Side-chain requirements of a minibinder for the zinc uptake regulation protein

An arginine projects from a helix of the zinc uptake regulation protein of Pseudomonadota, beside a tyrosine and about one turn from a pair of prolines. This protein is the target of an 86-residue minibinder, which is edited here in steps, each made on the best design so far, called the template. All structures and binding effects described below are predicted by computation, and none has been measured.

The target sequence is: MMAMSHQHSAADRAEHIAEAERRCTAANESLTPLRKRVFELLIDQHGPAKAYDLLPLLDGEKQAKPPTIYRALDFLVRMGLAHRIESMNAFVACEIGSCERSTIFLICEKCGGAEEFDAGHALVDLTDAAKKDGFAIRRTMIEASGVCGACQSAV

The starting binder, and first template, is: SGDLRAALQRAIDLVKEQALKEEKVDESRLKQIAYEMMKKAFRESKVKFKSDEDMLDTVHEHYDEVYNGAKPFVDKLMALKRKLNN

Predicted complex (target, then binder):
Amino acid sequence: MMAMSHQHSAADRAEHIAEAERRCTAANESLTPLRKRVFELLIDQHGPAKAYDLLPLLDGEKQAKPPTIYRALDFLVRMGLAHRIESMNAFVACEIGSCERSTIFLICEKCGGAEEFDAGHALVDLTDAAKKDGFAIRRTMIEASGVCGACQSAV
Amino acid sequence: SGDLRAALQRAIDLVKEQALKEEKVDESRLKQIAYEMMKKAFRESKVKFKSDEDMLDTVHEHYDEVYNGAKPFVDKLMALKRKLNN
Repeated sequence: MMAMSHQHSAADRAEHIAEAERRCTAANESLTPLRKRVFELLIDQHGPAKAYDLLPLLDGEKQAKPPTIYRALDFLVRMGLAHRIESMNAFVACEIGSCERSTIFLICEKCGGAEEFDAGHALVDLTDAAKKDGFAIRRTMIEASGVCGACQSAV
Repeated sequence: SGDLRAALQRAIDLVKEQALKEEKVDESRLKQIAYEMMKKAFRESKVKFKSDEDMLDTVHEHYDEVYNGAKPFVDKLMALKRKLNN
């Protein structure tokens, strides 16, 4: 059975949260209420979000400072639950557990959208070349920029 | 303390140095640079931290000072860079 089939709305959100909790527990880390809240905010944004835009959403009564959100975002990236999009100075929640090792993000220069793509076999040549040079790759993160299909179709 | 004050000034200087290297630094990028440069300055410093969490607590406590200490310079620098690119 193709066990990856599920609803793409509420069920997908609940699955992301459950996966985040499981991953943190497996790594002997704590998905604290703050860390969980920031992760939920990323999922709810439906795309890359800047820390500055997330900060007011944490808690209007707490007056959180930028280190509060960056500290939580650093944790989420370290755990493979989010990816930092350097070209946008933004963060995006990983849609699937594939952010663990090798992930490609395709960034649209027109709309700023980002699409997560599993590298699969695309990085075999890189891995082979690194091994021949005696380098052990632990993680590969690739950003590629261009124009998405929707923006190519726009006049 | 003297070591802490020196580390905070170093962080401000590092923010300015990083901004000189970058073509554009908006407010969002400056906030990120300030956070990263404080971590770098504290790791280079003689200030003793009990843990990484203790260091990050100190970053949180003094963040506004570093950000605001560098911001006027960076804003003027970005305005100058825009002028020179015309």

The first step changes binder lysine 39 to arginine, in helix 2. The starting design has no reliable placement on the target, so the lysine has no assignable partner. As a result of the edit, predicted affinity is lost. The variant cannot be placed either, and contacts do not explain why a swap that keeps the charge does worse.

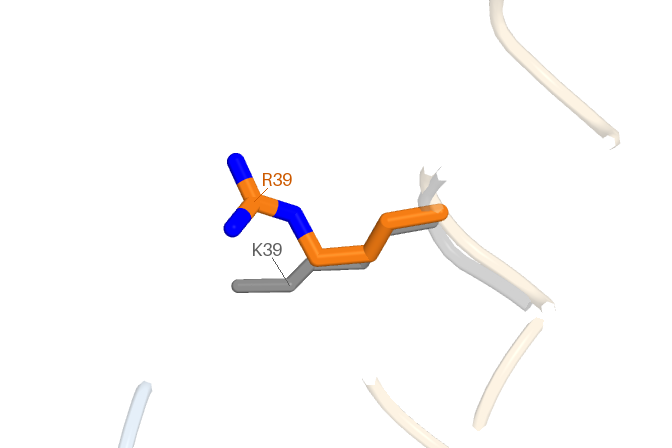
Binder lysine 39 to arginine, with the old binder laid onto the new pose, the old side chain gray and the new one orange; target residues, blue in close-ups, are too distant to be drawn here. The close-ups each come from a single predicted structure, whose polar contacts are dashed; the discussion ignores those that don't recur across predictions.

The next edit is glutamate 53 to methionine, in binder helix 3, where the original contacts are likewise unknown. On this prediction, the edit would make binding weaker. An acid gives way to a hydrophobic chain, but no dependable structure shows why that matters.

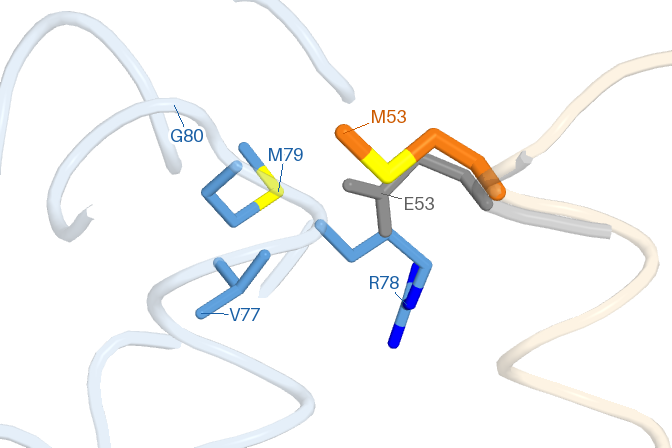
Binder glutamate 53 to methionine, with the old binder laid onto the new pose, beside target Val77, Arg78, Met79 and Gly80.

Further along helix 3, glutamate 61 to tryptophan replaces an acid of unknown contacts with a large aromatic ring. With the tryptophan introduced, the computed affinity falls. The binder's position remains uncertain, leaving the result unexplained.

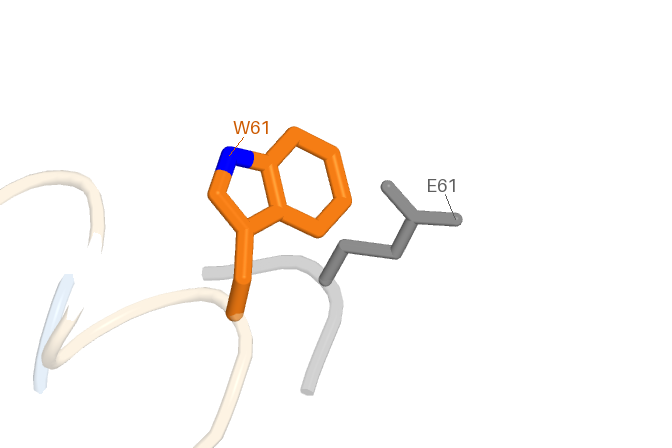
Binder glutamate 61 to tryptophan, with no target residue near enough to be drawn.

Aspartate 57 to alanine removes another helix 3 acid, again with no established partner. This variant is predicted to bind more loosely than the template. The lost charge may matter, although there are no trustworthy contacts to confirm it.

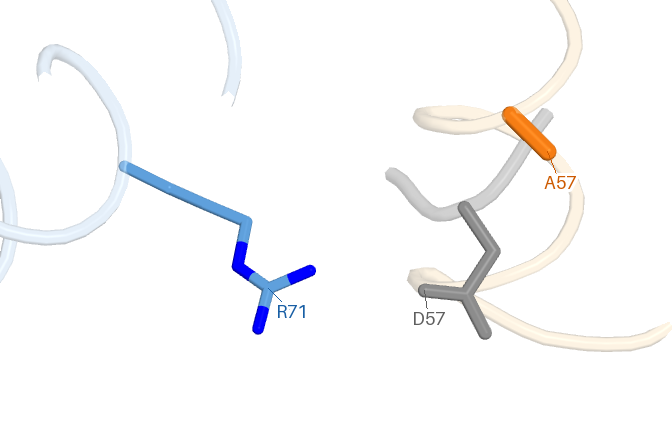
Binder aspartate 57 to alanine, with target Arg71.

The following step pairs glutamate 53 to aspartate with leucine 56 to aspartate, at helix 3 positions whose contacts are still undefined. With both edits, affinity for the target is expected to decrease. No clear binding mode emerges, and the effect of shortening one acid cannot be separated from that of adding another.

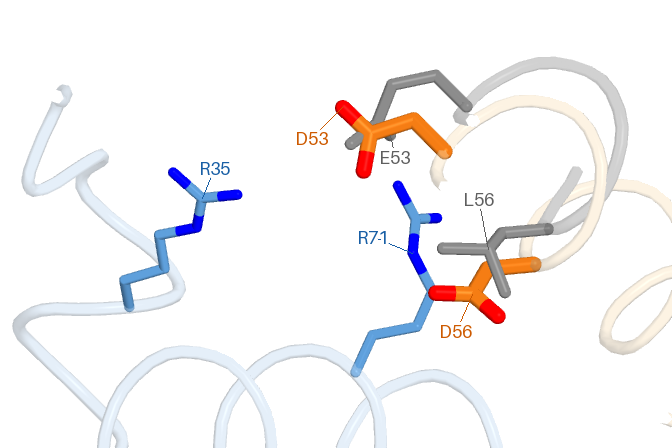
Binder glutamate 53 to aspartate and leucine 56 to aspartate, with target Arg35 and Arg71.

Still on the starting design, histidine 60 to glutamate replaces a helix 3 ring with no assigned contacts. The modelled interaction with the target benefits, and this variant becomes the template. The binder now has a well-defined position, in which Glu60 rests against target Pro67 and forms a salt bridge with target Arg71. A carboxylate plausibly complements that arginine better than a mostly neutral histidine does.

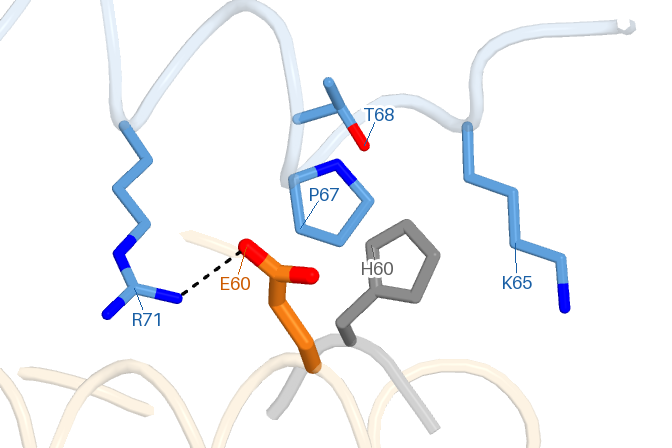
Binder histidine 60 to glutamate, with target Lys65, Pro67, Thr68 and Arg71.

In helix 2, tyrosine 35 to glutamate comes together with glutamate 36 to lysine. Binder Tyr35 lies against target Pro67, Tyr70 and Asp74 and hydrogen-bonds to that aspartate, while binder Glu36 pairs with target Arg84 but sits near the like charge of Asp74. As a result of these edits, much predicted affinity is lost, and the binder's placement becomes uncertain. Trading a ring for an acid beside Asp74 could be responsible, as could facing Arg84 with a lysine; this step does not distinguish them.

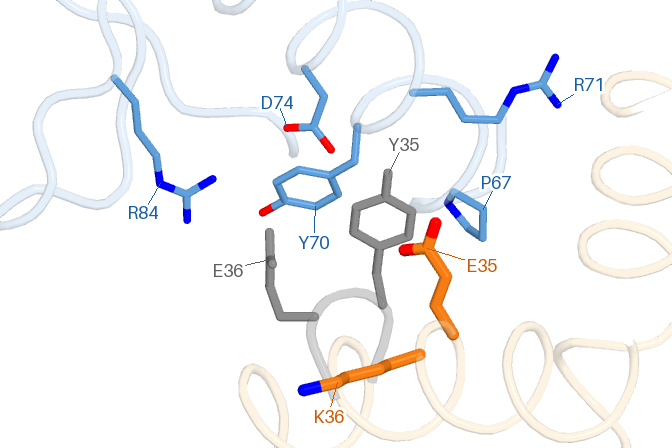
Binder tyrosine 35 to glutamate and glutamate 36 to lysine, with target Pro67, Tyr70, Arg71, Asp74 and Arg84.

Glutamate 53 to alanine alters a binder residue that, in the present template, forms salt bridges with target Arg35 and Arg71 and a backbone hydrogen bond with the latter. On this prediction, the edit would make binding far weaker. No reliable contacts remain to inspect. The likely cause is the loss of an acid able to reach both arginines, which also fits the earlier variants carrying methionine or the shorter aspartate here.

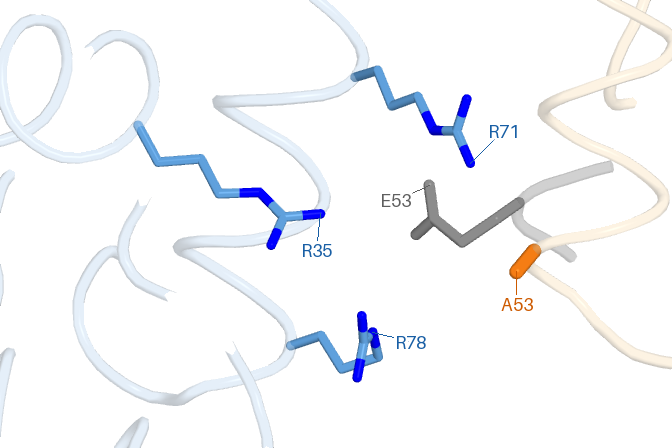
Binder glutamate 53 to alanine, with target Arg35, Arg71 and Arg78.

Aspartate 57 to glutamate lengthens another binder acid that pairs with target Arg71. With the extra methylene introduced, modelled affinity falls sharply, and the complex is no longer well defined. Since alanine also did worse here, the position appears to need both the charge and the short reach of aspartate.

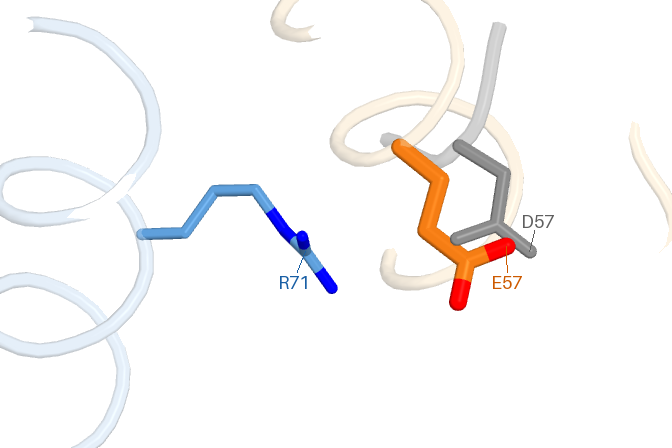
Binder aspartate 57 to glutamate, with target Arg71.

Tyrosine 35 to glycine removes the binder ring that meets target Pro67, Tyr70 and Asp74, together with its hydrogen bond. The variant is predicted to bind far more loosely than the template and has no dependable placement. This single edit shows that the position matters in its own right, probably through the ring's contacts, although glycine may also destabilize helix 2.

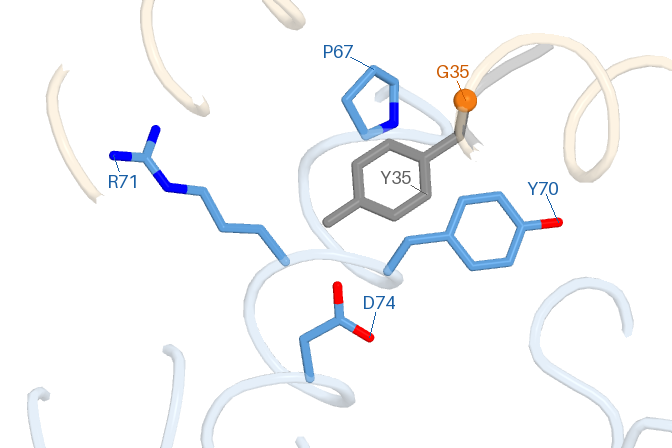
Binder tyrosine 35 to glycine, with the variant laid onto the earlier design's pose, beside target Pro67, Tyr70, Arg71 and Asp74.

Glutamate 60 to aspartate shortens the binder side chain that touches target Pro67 and pairs with target Arg71. With this edit, affinity is expected to decrease. The new contacts cannot be assigned, but aspartate may be too short to serve both partners. Taken with the original histidine, this suggests that charge and length both count.

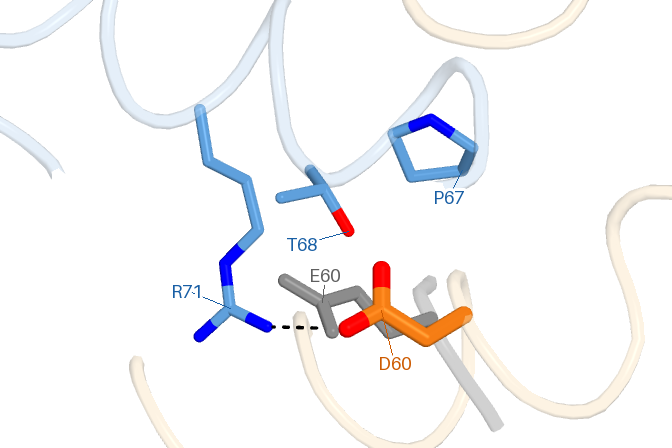
Binder glutamate 60 to aspartate, with target Pro67, Thr68 and Arg71.

One turn along helix 3, aspartate 64 to proline replaces a residue that only grazes target Lys65. The predicted interaction suffers greatly, and the binder loses its defined position. So slight a contact hardly accounts for this. More probably proline, which lacks a backbone amide hydrogen, distorts the helix that presents the acids to target Arg71.

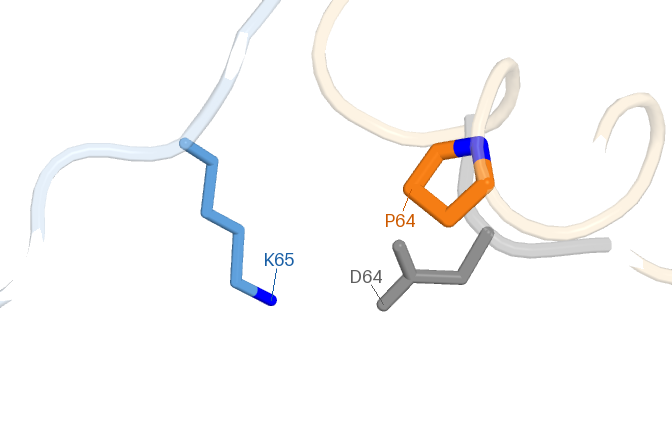
Binder aspartate 64 to proline, with the variant laid onto the earlier design's pose, beside target Lys65.

The next step combines alanine 34 to glycine in helix 2 with tyrosine 63 to tryptophan in helix 3. Binder Ala34 has no consistent contact with the target, whereas Tyr63 lies on target Pro66 and Pro67. As a result of the pair, predicted affinity is gained, and both edits enter the template. Gly34 also has no steady partner, but Trp63 covers both prolines and extends to target Lys65. Elsewhere, binder Val59 meets target Pro67, binder Glu60 gains a hydrogen bond to target Thr68, and binder Glu36 loses its salt bridge with target Arg84. Proline rings stack well on aromatic faces, so the broader indole is a plausible explanation, though neither edit is tested alone.

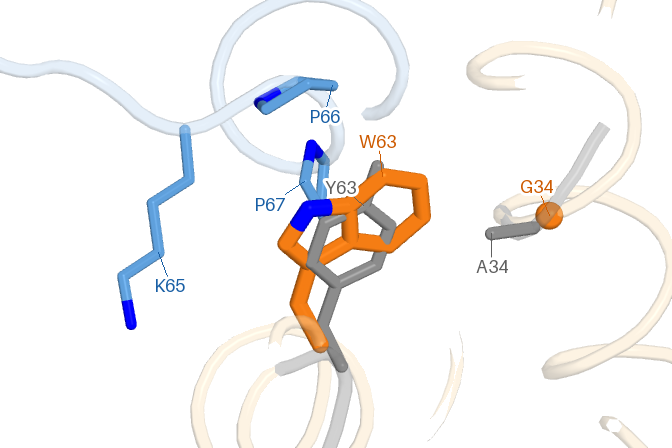
Binder alanine 34 to glycine and tyrosine 63 to tryptophan, with target Lys65, Pro66 and Pro67.

Glutamine 32 to arginine changes a helix 2 residue that leans on target Tyr70 and hydrogen-bonds to target Asn89. On this prediction, binding would be about the same, so the template keeps its glutamine. Arg32 retains the Tyr70 contact but lacks the hydrogen bond and brings a positive charge near target Arg84. The retained packing may be what matters most, since the polar changes carry no evident cost.

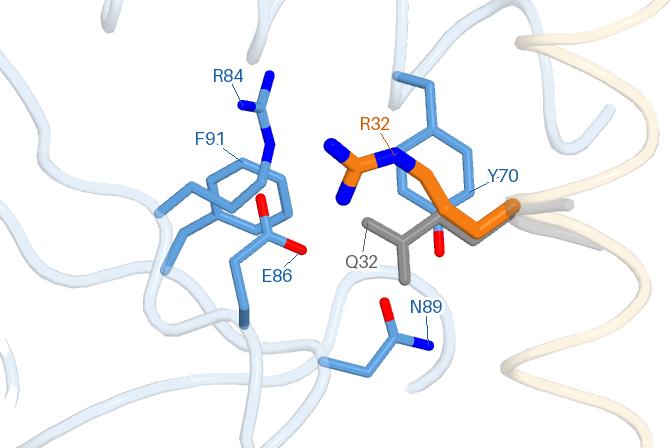
Binder glutamine 32 to arginine, with target Tyr70, Arg84, Glu86, Asn89 and Phe91.

Lysine 31 to glutamate reverses the charge of the neighboring binder residue, which lies against target Tyr52 and Pro66. With the glutamate introduced, computed affinity rises, and the edit is carried forward. Glu31 keeps both contacts, and binder Glu27 gains a hydrogen bond to target Tyr52. That bond may contribute, and an acid may better suit a site rich in lysine and arginine, although Glu31 forms no salt bridge itself.

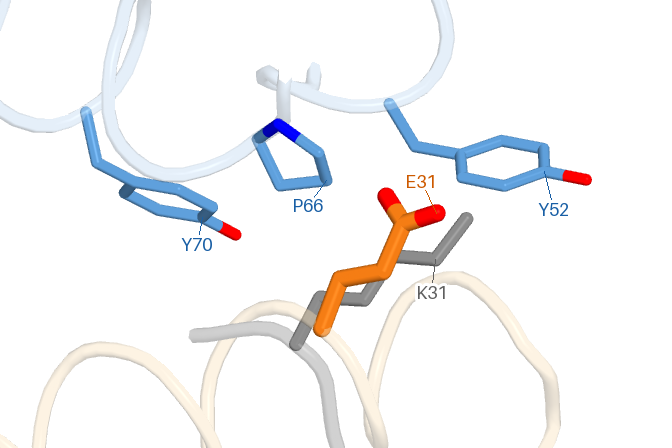
Binder lysine 31 to glutamate, with target Tyr52, Pro66 and Tyr70.

Tyrosine 35 to arginine is then combined with lysine 39 to tyrosine. Binder Tyr35 contacts target Pro67 and Tyr70 and hydrogen-bonds to target Asp74, with which binder Lys39 forms a salt bridge. The variant is expected to bind much more loosely than the template, and its position cannot be established. Disturbing both partners of Asp74 is a likely cause, consistent with the other replacements at these positions, but the share of each edit is unknown.

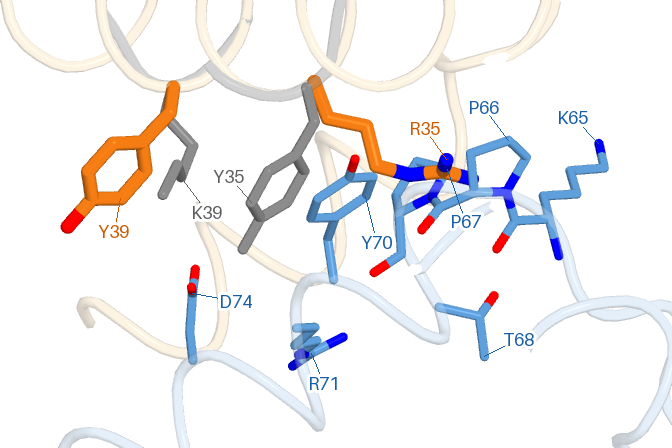
Binder tyrosine 35 to arginine and lysine 39 to tyrosine, with the variant laid onto the earlier design's pose, beside target Lys65, Pro66, Pro67, Thr68, Tyr70, Arg71 and Asp74.

The best design overall carries lysine 31 to glutamate, alanine 34 to glycine, histidine 60 to glutamate and tyrosine 63 to tryptophan. It is predicted to bind far better than the starting design, through a confidently modelled interface.

Its sequence is: SGDLRAALQRAIDLVKEQALKEEKVDESRLEQIGYEMMKKAFRESKVKFKSDEDMLDTVEEHWDEVYNGAKPFVDKLMALKRKLNN

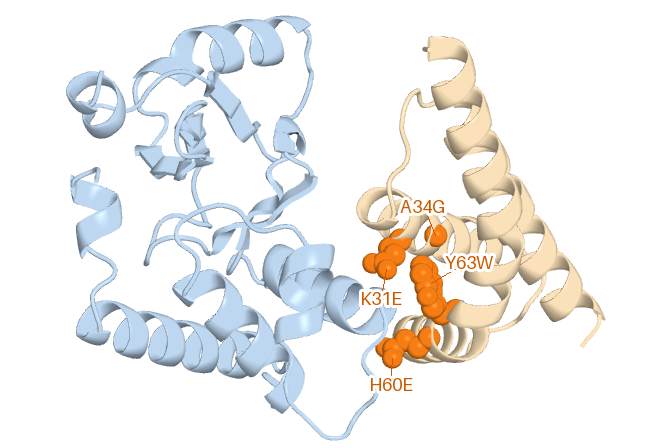
The whole final complex, with the target pale blue, the binder pale orange and the side chains that differ from the start as orange spheres.

Against this target, the predictions favor acids of particular lengths along binder helix 3. Glu53, Asp57 and Glu60 converge on target Arg71, with binder Leu56 resting against it; Glu53 also reaches target Arg35, and Glu60 target Thr68. Further along, the predictions favor hydrophobic cover for target Pro66 and Pro67, supplied by binder Trp63 with help from Val59, while binder Asp64 pairs with target Lys65 in the final model.

On helix 2, they favor tyrosine at 35 and lysine at 39, both engaging target Asp74, and glutamate over lysine at 31, which joins binder Glu27 and Ser28 around target Tyr52. Binder Glu36 again pairs with target Arg84 in the final model, though that bridge appears dispensable, and position 32 accepts either glutamine or arginine. The predictions argue against removing or resizing the acids around target Arg71, replacing binder Tyr35, or placing a proline in helix 3. Even a substitution that preserves charge can cost predicted affinity at this site.